# Minibinder substitutions against a bacterial carrier domain

The target, from a bacterial carrier domain-containing protein: MDTDLNNISVKIKRELSDFLGIDMEDVDDETSLKEDLHMDPASITDYIEILSKAGFDTDRLDLTEIETFGDLLEALSSHT

The starting minibinder, 65 residues long: GSPRLESRAEIIAWARENAPDMPDYAAGYLLQWGLREGLSAEELVRRSPPRYADVIVRYYERLAA

A model of the two together, with the target as the first chain:
């Protein structure tokens, strides 16, 4: 039986890399959305909309507190 | 004088009633960020997705009222 925990992290990363046109290996938990990936607020907002349409729960997401991909992953996966 | 600052929850509540096409994460991010950074409505519109330009202007107009 596949574990879904790793698949969730990979799916979120794939959506980001596809949105930006980069390789998934260029993104890790310490990668800053603003500083390393050069995302401005419009880009970050558009990416989160993509995740929302893919079925992720974005209702509790506070983007002002998210700097890195790891921050985002933790925020999206804190529904235990 | 301090500017009027609203909490994320207050901003989201306004947007749910006045801008139903703006999801919570966008309202709580863009509008709050604009206020915290001291951006004018025009500056925030330039840094936000174009589809939210009208909502941003309306939100700032409400704060001035």

The site is a helical stretch of the target, from Pro41 to Ser52, together with the segment from Thr58 to Thr64. Its nonpolar residues, Pro41, Ala42, Ile44, Ile48 and Leu63, come with acidic neighbours: Asp46, Glu49, Asp59 and Asp62.

The binder lays Tyr25, Tyr29, Leu30 and Trp33 of its second helix against this surface. Its Arg47 and Pro49 sit by target Ala42, while its Arg8 pairs with target Asp62 and its Arg51 with target Asp46 and Glu49. All structures and binding outcomes here are computed, with no experiment behind them. Each candidate is made from the baseline, the best design so far, and judged against it.

## Around target Pro41 and Ala42

Following Trp33Tyr and Pro49Ser in the binder, the complex shows impaired predicted binding, and neither substitution is kept. Tyr33 rests on target Pro41 as the tryptophan does. In the binder's loop, however, Pro49 lies against target Ala42, Thr45 and Asp46, whereas serine finds no lasting contact. Binder Arg51 also loses its salt bridge to Asp46, though Tyr29 picks up Thr45. Losing the proline ring is a plausible cause, but the two substitutions are not tested apart.

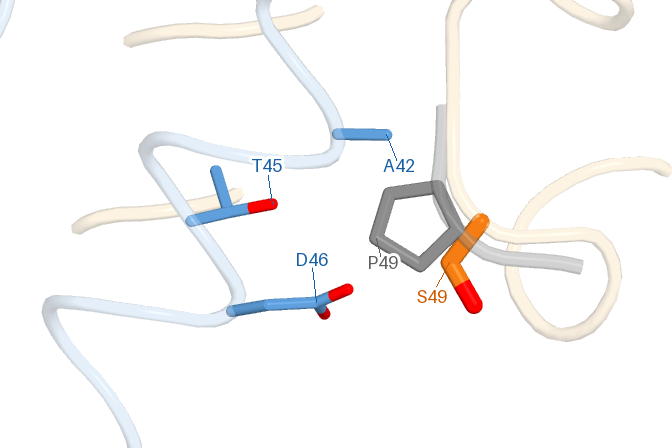
Pro49Ser, with the old side chain in gray, the new one in orange, and target Ala42, Thr45 and Asp46 in blue. Only one of the repeated predictions is pictured each time, with dashes for its possible hydrogen bonds; the discussion ignores those that don't recur across predictions.

The predicted affinity of the Ser2Pro and Arg47Glu candidate comes out ahead, making it the baseline. Position 2, near the binder's N-terminus, has no stable contact with the target either way. Position 47, in helix 3, hydrogen-bonds to target Ala42 backbone to backbone, so the bond survives the swap. The glutamate even brings a like charge near target Asp40. These contacts do not explain the gain.

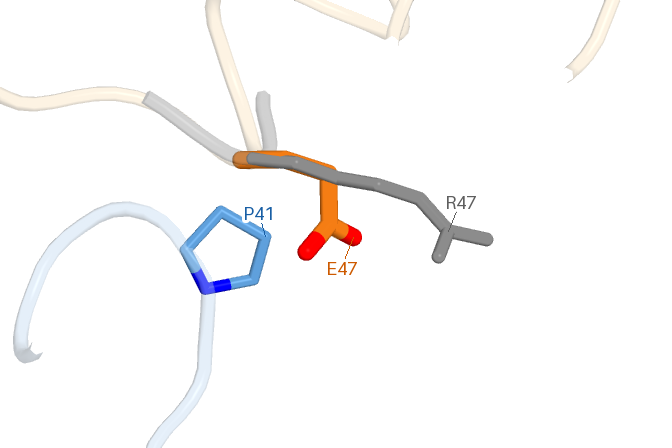
Arg47Glu, shown with target Pro41.

Pro3Leu with Trp33Tyr, against the baseline, is predicted to be stronger, and both carry forward. Neither residue at loop position 3 engages the target, and the smaller aromatic at 33 still covers target Pro41. Binder Glu47 is no longer close to target Asp40, which may ease some repulsion. Since Tyr33 has now appeared in both a loss and a gain, suspicion for the earlier loss falls more on Ser49.

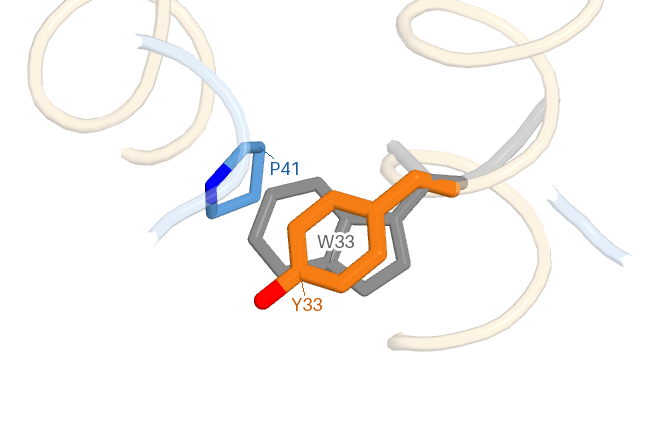
Trp33Tyr beside target Pro41.

## Along the binder's second helix

If we introduce Arg36Ser, we see steady binding in the model, and the baseline stays. The arginine only grazes target Thr64 and the serine makes no regular contact, so this peripheral interaction seems to be worth little.

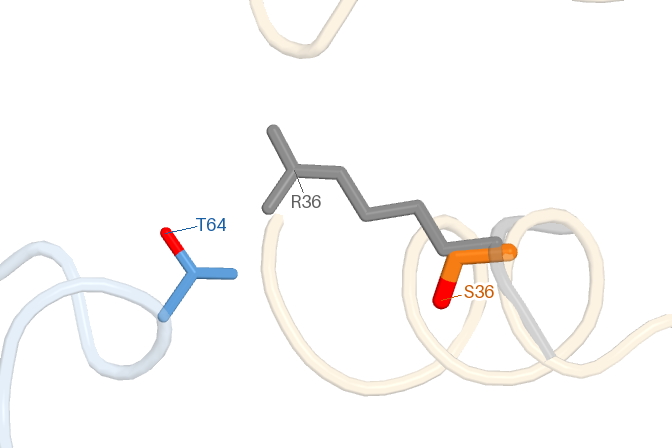
Arg36Ser, shown with target Thr64.

Following Leu30Arg, the complex shows severely impaired predicted binding. Leucine sits against target Pro41, a good nonpolar match, whereas the arginine candidate cannot be placed reliably on the target. A long, charged side chain is probably costly to bury beside that ring, however acidic the surroundings.

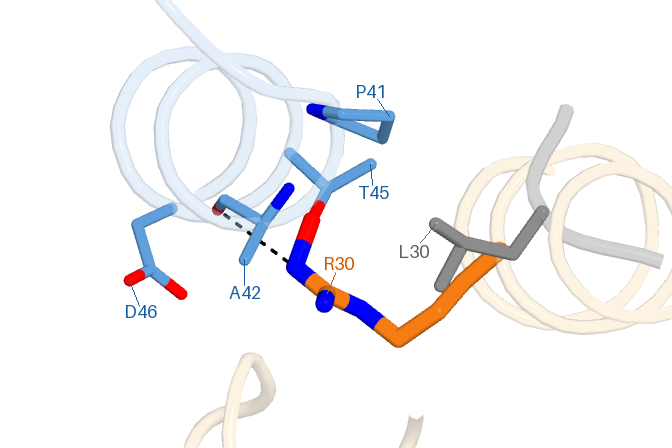
Leu30Arg with target Pro41, Ala42, Thr45 and Asp46.

The computed affinity of the Leu30Ala candidate comes out far behind the baseline, again without a trustworthy pose. Alanine is nonpolar but presumably too short to reach target Pro41 as leucine does. Taken together, the two substitutions suggest that position 30 needs both hydrophobicity and the appropriate bulk.

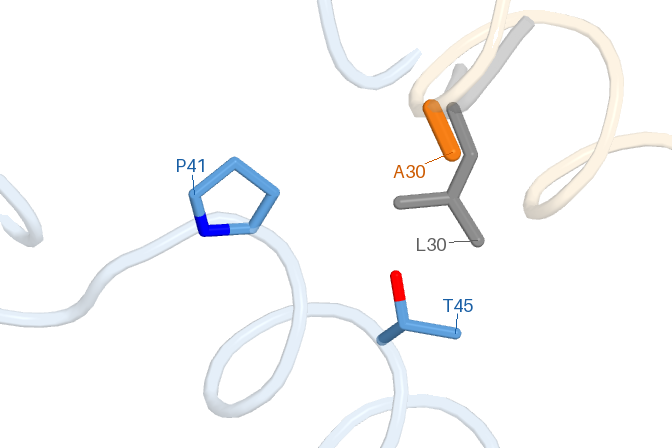
Leu30Ala with target Pro41 and Thr45.

Asp24Met versus the baseline is predicted to be much weaker, and the binding arrangement becomes uncertain. Binder Asp24 only brushes target Asp59, and removing one acid from beside another looks harmless, so the contacts offer no explanation. Aspartate often stabilizes the beginning of a helix and might do so for helix 2, but that is conjecture.

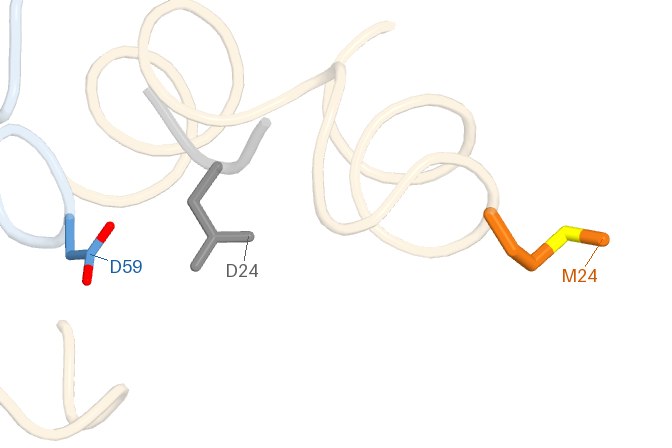
Asp24Met laid onto the earlier design's pose, with target Asp59.

## The first helix and the aromatic face

If we introduce Arg8Glu and Tyr33His, we can expect much looser binding. From helix 1, Arg8 hydrogen-bonds to the backbone of target Leu61, lies against Asp62 and forms a salt bridge with it. Glutamate gives all of this up and sets a negative charge beside Asp62. His33 still touches target Pro41, so the charge reversal is the likelier culprit, although the more polar ring may contribute.

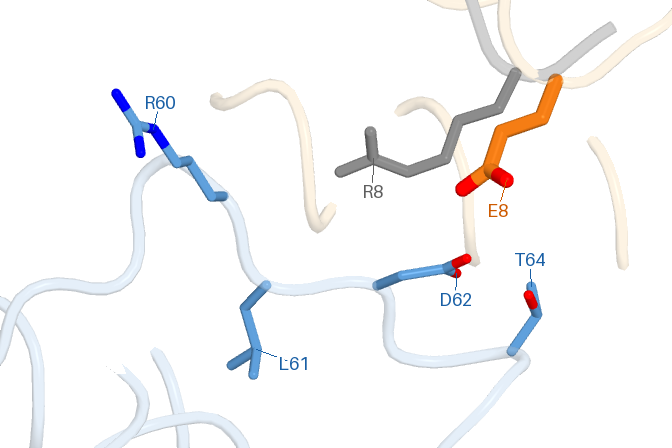
Arg8Glu with target Arg60, Leu61, Asp62 and Thr64.

Following Leu3Arg and Ala13Arg, predicted binding is essentially unchanged, and the pair is not adopted. Neither the loop position nor the helix 1 position holds a contact with the target, before or after. Positive charge without a specific partner appears to add little here.

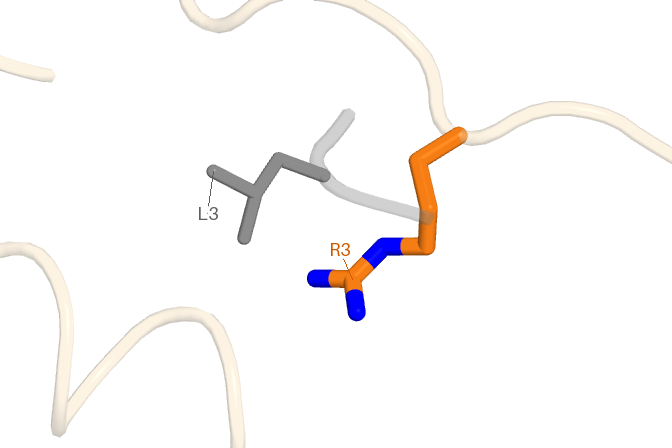
Leu3Arg, with the old binder laid onto the new pose and no target residue near enough to draw.

The modelled affinity of the Tyr25Ile and Tyr29Phe candidate falls far behind the baseline. On helix 2, Tyr25 lies against target Ile48, Thr58 and Leu63, and Tyr29 against Pro41, Ile44 and Leu63, covering much of the nonpolar patch between them. The candidate has no dependable pose. Its shorter, branched isoleucine may fill the space poorly, or the missing hydroxyl at 29 may matter; we cannot separate the two.

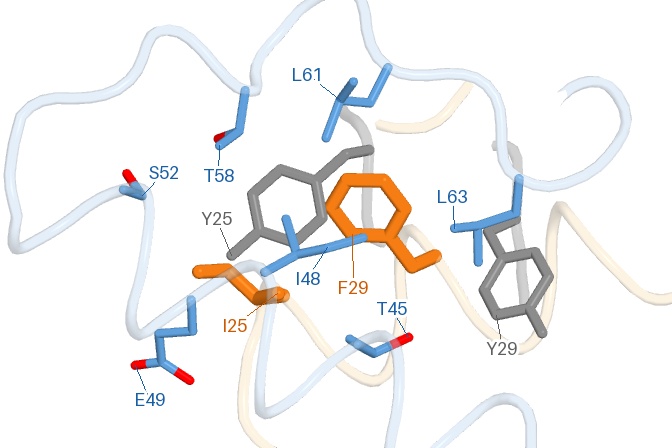
Tyr25Ile and Tyr29Phe, with target residues including Thr45, Ile48, Glu49, Thr58 and Leu63.

## Around target Thr45, Asp46 and Glu49

Arg51Tyr, set against the baseline, is computed to be much weaker. From binder helix 4, the arginine forms salt bridges with target Asp46 and Glu49. Tyrosine hydrogen-bonds to both, so the partners remain while the charge goes. This single substitution is good evidence that the acidic pair prefers a cation to a neutral donor.

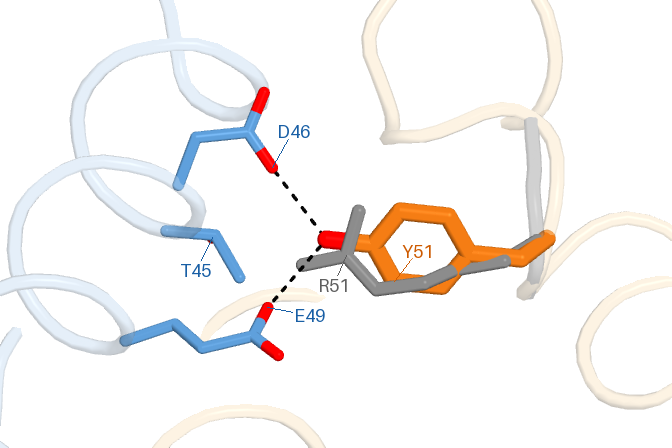
Arg51Tyr with target Thr45, Asp46 and Glu49.

With Tyr25Phe and Leu30His introduced, the prediction is far looser binding. Phe25 keeps target Ile48 and Leu63 but trades Thr58 for Thr45 and Glu49. His30 stays on target Pro41 and adds packing and a hydrogen bond with Thr45, while binder Tyr52 gains a hydrogen bond to Glu49. Meanwhile, binder Tyr29 comes off target Ile44, and binder Tyr33 off Pro41. The new polar contacts apparently fail to repay the disturbed nonpolar packing, though either substitution could be responsible.

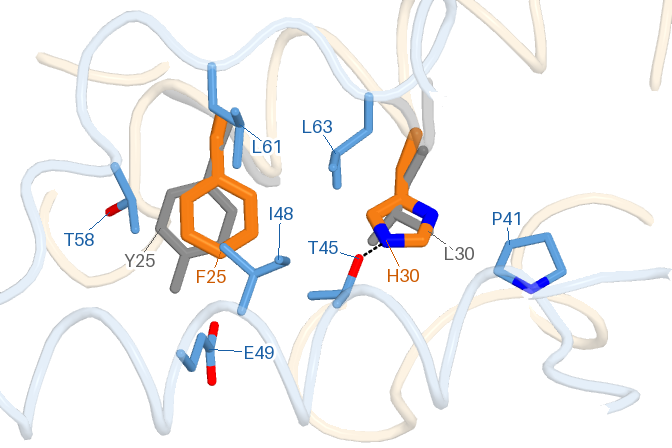
Tyr25Phe and Leu30His, with target residues including Pro41, Thr45, Ile48, Glu49 and Leu63.

## The rim and the Pro41 contact

Following Gly28Ala and Ser48Thr, the modelled complex shows impaired binding, so the baseline stands. Gly28 in helix 2 has a glancing contact with target Thr64 that alanine lacks, and loop position 48 skims target Ala42 as either serine or threonine. Binder Tyr25 actually gains a hydrogen bond to the backbone of target Glu49. These small shifts do not readily account for the loss.

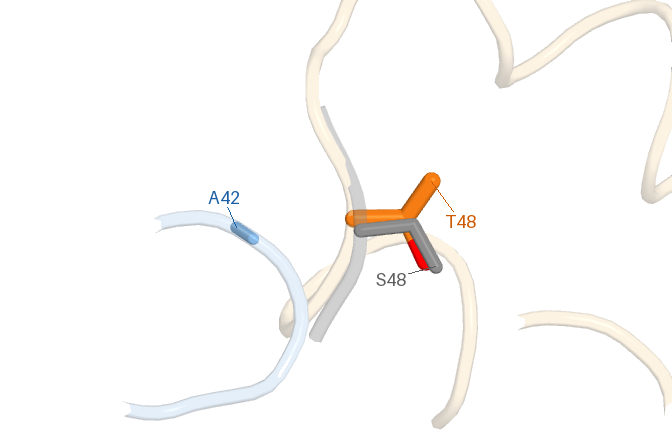
Ser48Thr beside target Ala42.

The predicted affinity of the Leu5Ile and Ala9Glu candidate comes out about even with the baseline, which is retained. Position 5 in the N-terminal loop and position 9 in helix 1 make no persistent target contact in either version, which fits their apparent tolerance.

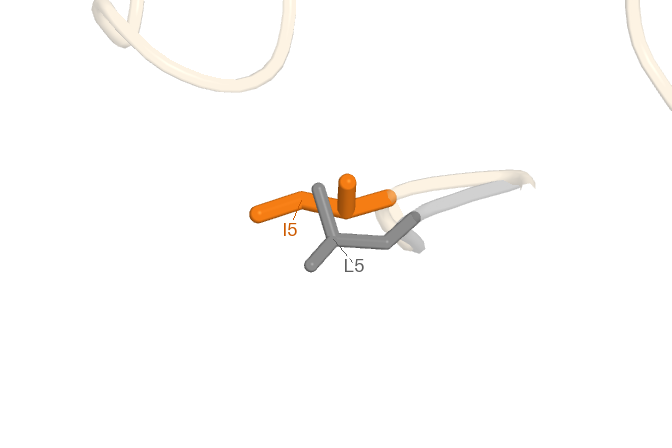
Leu5Ile, with no target residue close enough to show.

Asp24Met with Tyr52His, versus the baseline, is expected to bind far more weakly. The original residues make only light contact, Asp24 with target Asp59 and Tyr52, in helix 4, with target Thr45 and Glu49. Yet the candidate has no well-defined placement. Asp24Met alone already has this effect, so we learn little about His52.

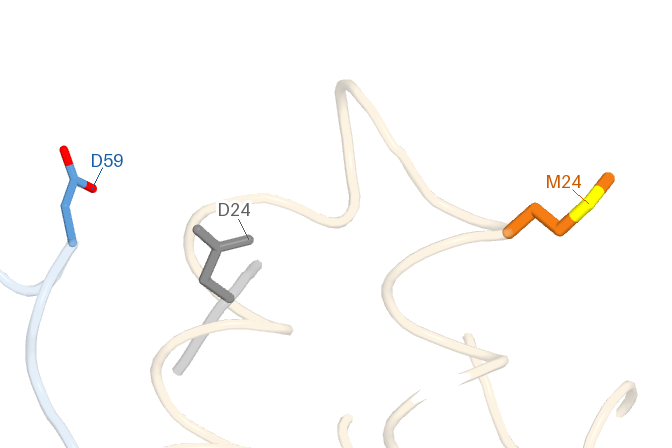
Asp24Met from this candidate, overlaid on the earlier design's pose beside target Asp59.

If we introduce Tyr33Ile, we see tighter predicted binding, and the candidate becomes the baseline. Isoleucine rests on target Pro41 from helix 2, just as tryptophan, tyrosine and histidine do, so the contact needs no aromatic ring. A compact aliphatic side chain may fit the proline better, although the unchanged contact partner cannot confirm that.

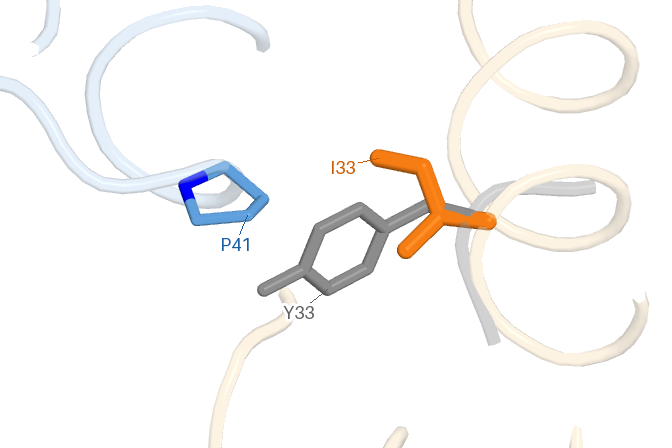
Tyr33Ile beside target Pro41.

## The whole interface

The best design overall carries Ser2Pro, Pro3Leu, Trp33Ile and Arg47Glu: GPLRLESRAEIIAWARENAPDMPDYAAGYLLQIGLREGLSAEELVRESPPRYADVIVRYYERLAA

Its predicted binding is far better than that of the starting design, and its interface is modelled with confidence.

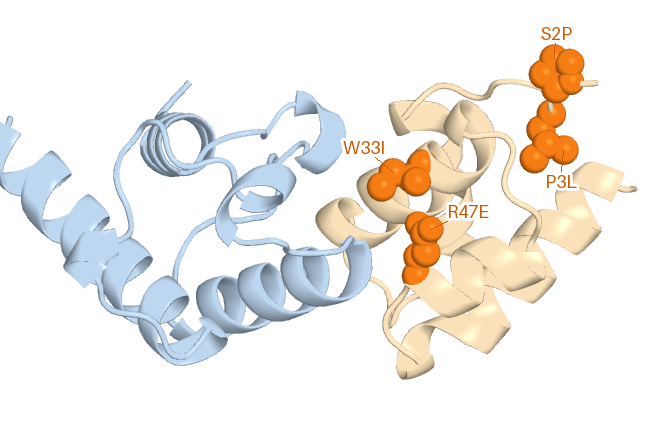
The final complex, with the target in pale blue, the binder in pale orange and the side chains that differ from the start as orange spheres.

The predictions favor a binder with a hydrophobic helix face and well-placed positive charges beside it. On that face, they favor tyrosines at 25 and 29 over the target's Ile44, Ile48 and Leu63 patch, although neither is tested alone, and medium-sized aliphatic residues, Leu30 and Ile33, against target Pro41. For the charges, they favor Arg51 at target Asp46 and Glu49 and, on less direct evidence, Arg8 at target Asp62. The interface is completed by binder Pro49 against target Ala42 and Thr45, the backbone of binder Glu47 bonded to Ala42, and binder Gln32 hydrogen-bonded to target Thr64.

The same predictions argue against a charged or very small residue at binder position 30, against neutralizing or reversing the paired arginines, and against trading nonpolar packing for extra hydrogen bonds. They also favor keeping binder Asp24 and the Gly28 and Ser48 pair, despite their faint contacts. Binder positions 3, 5, 9, 13 and 36 look more forgiving, at least for the substitutions tried.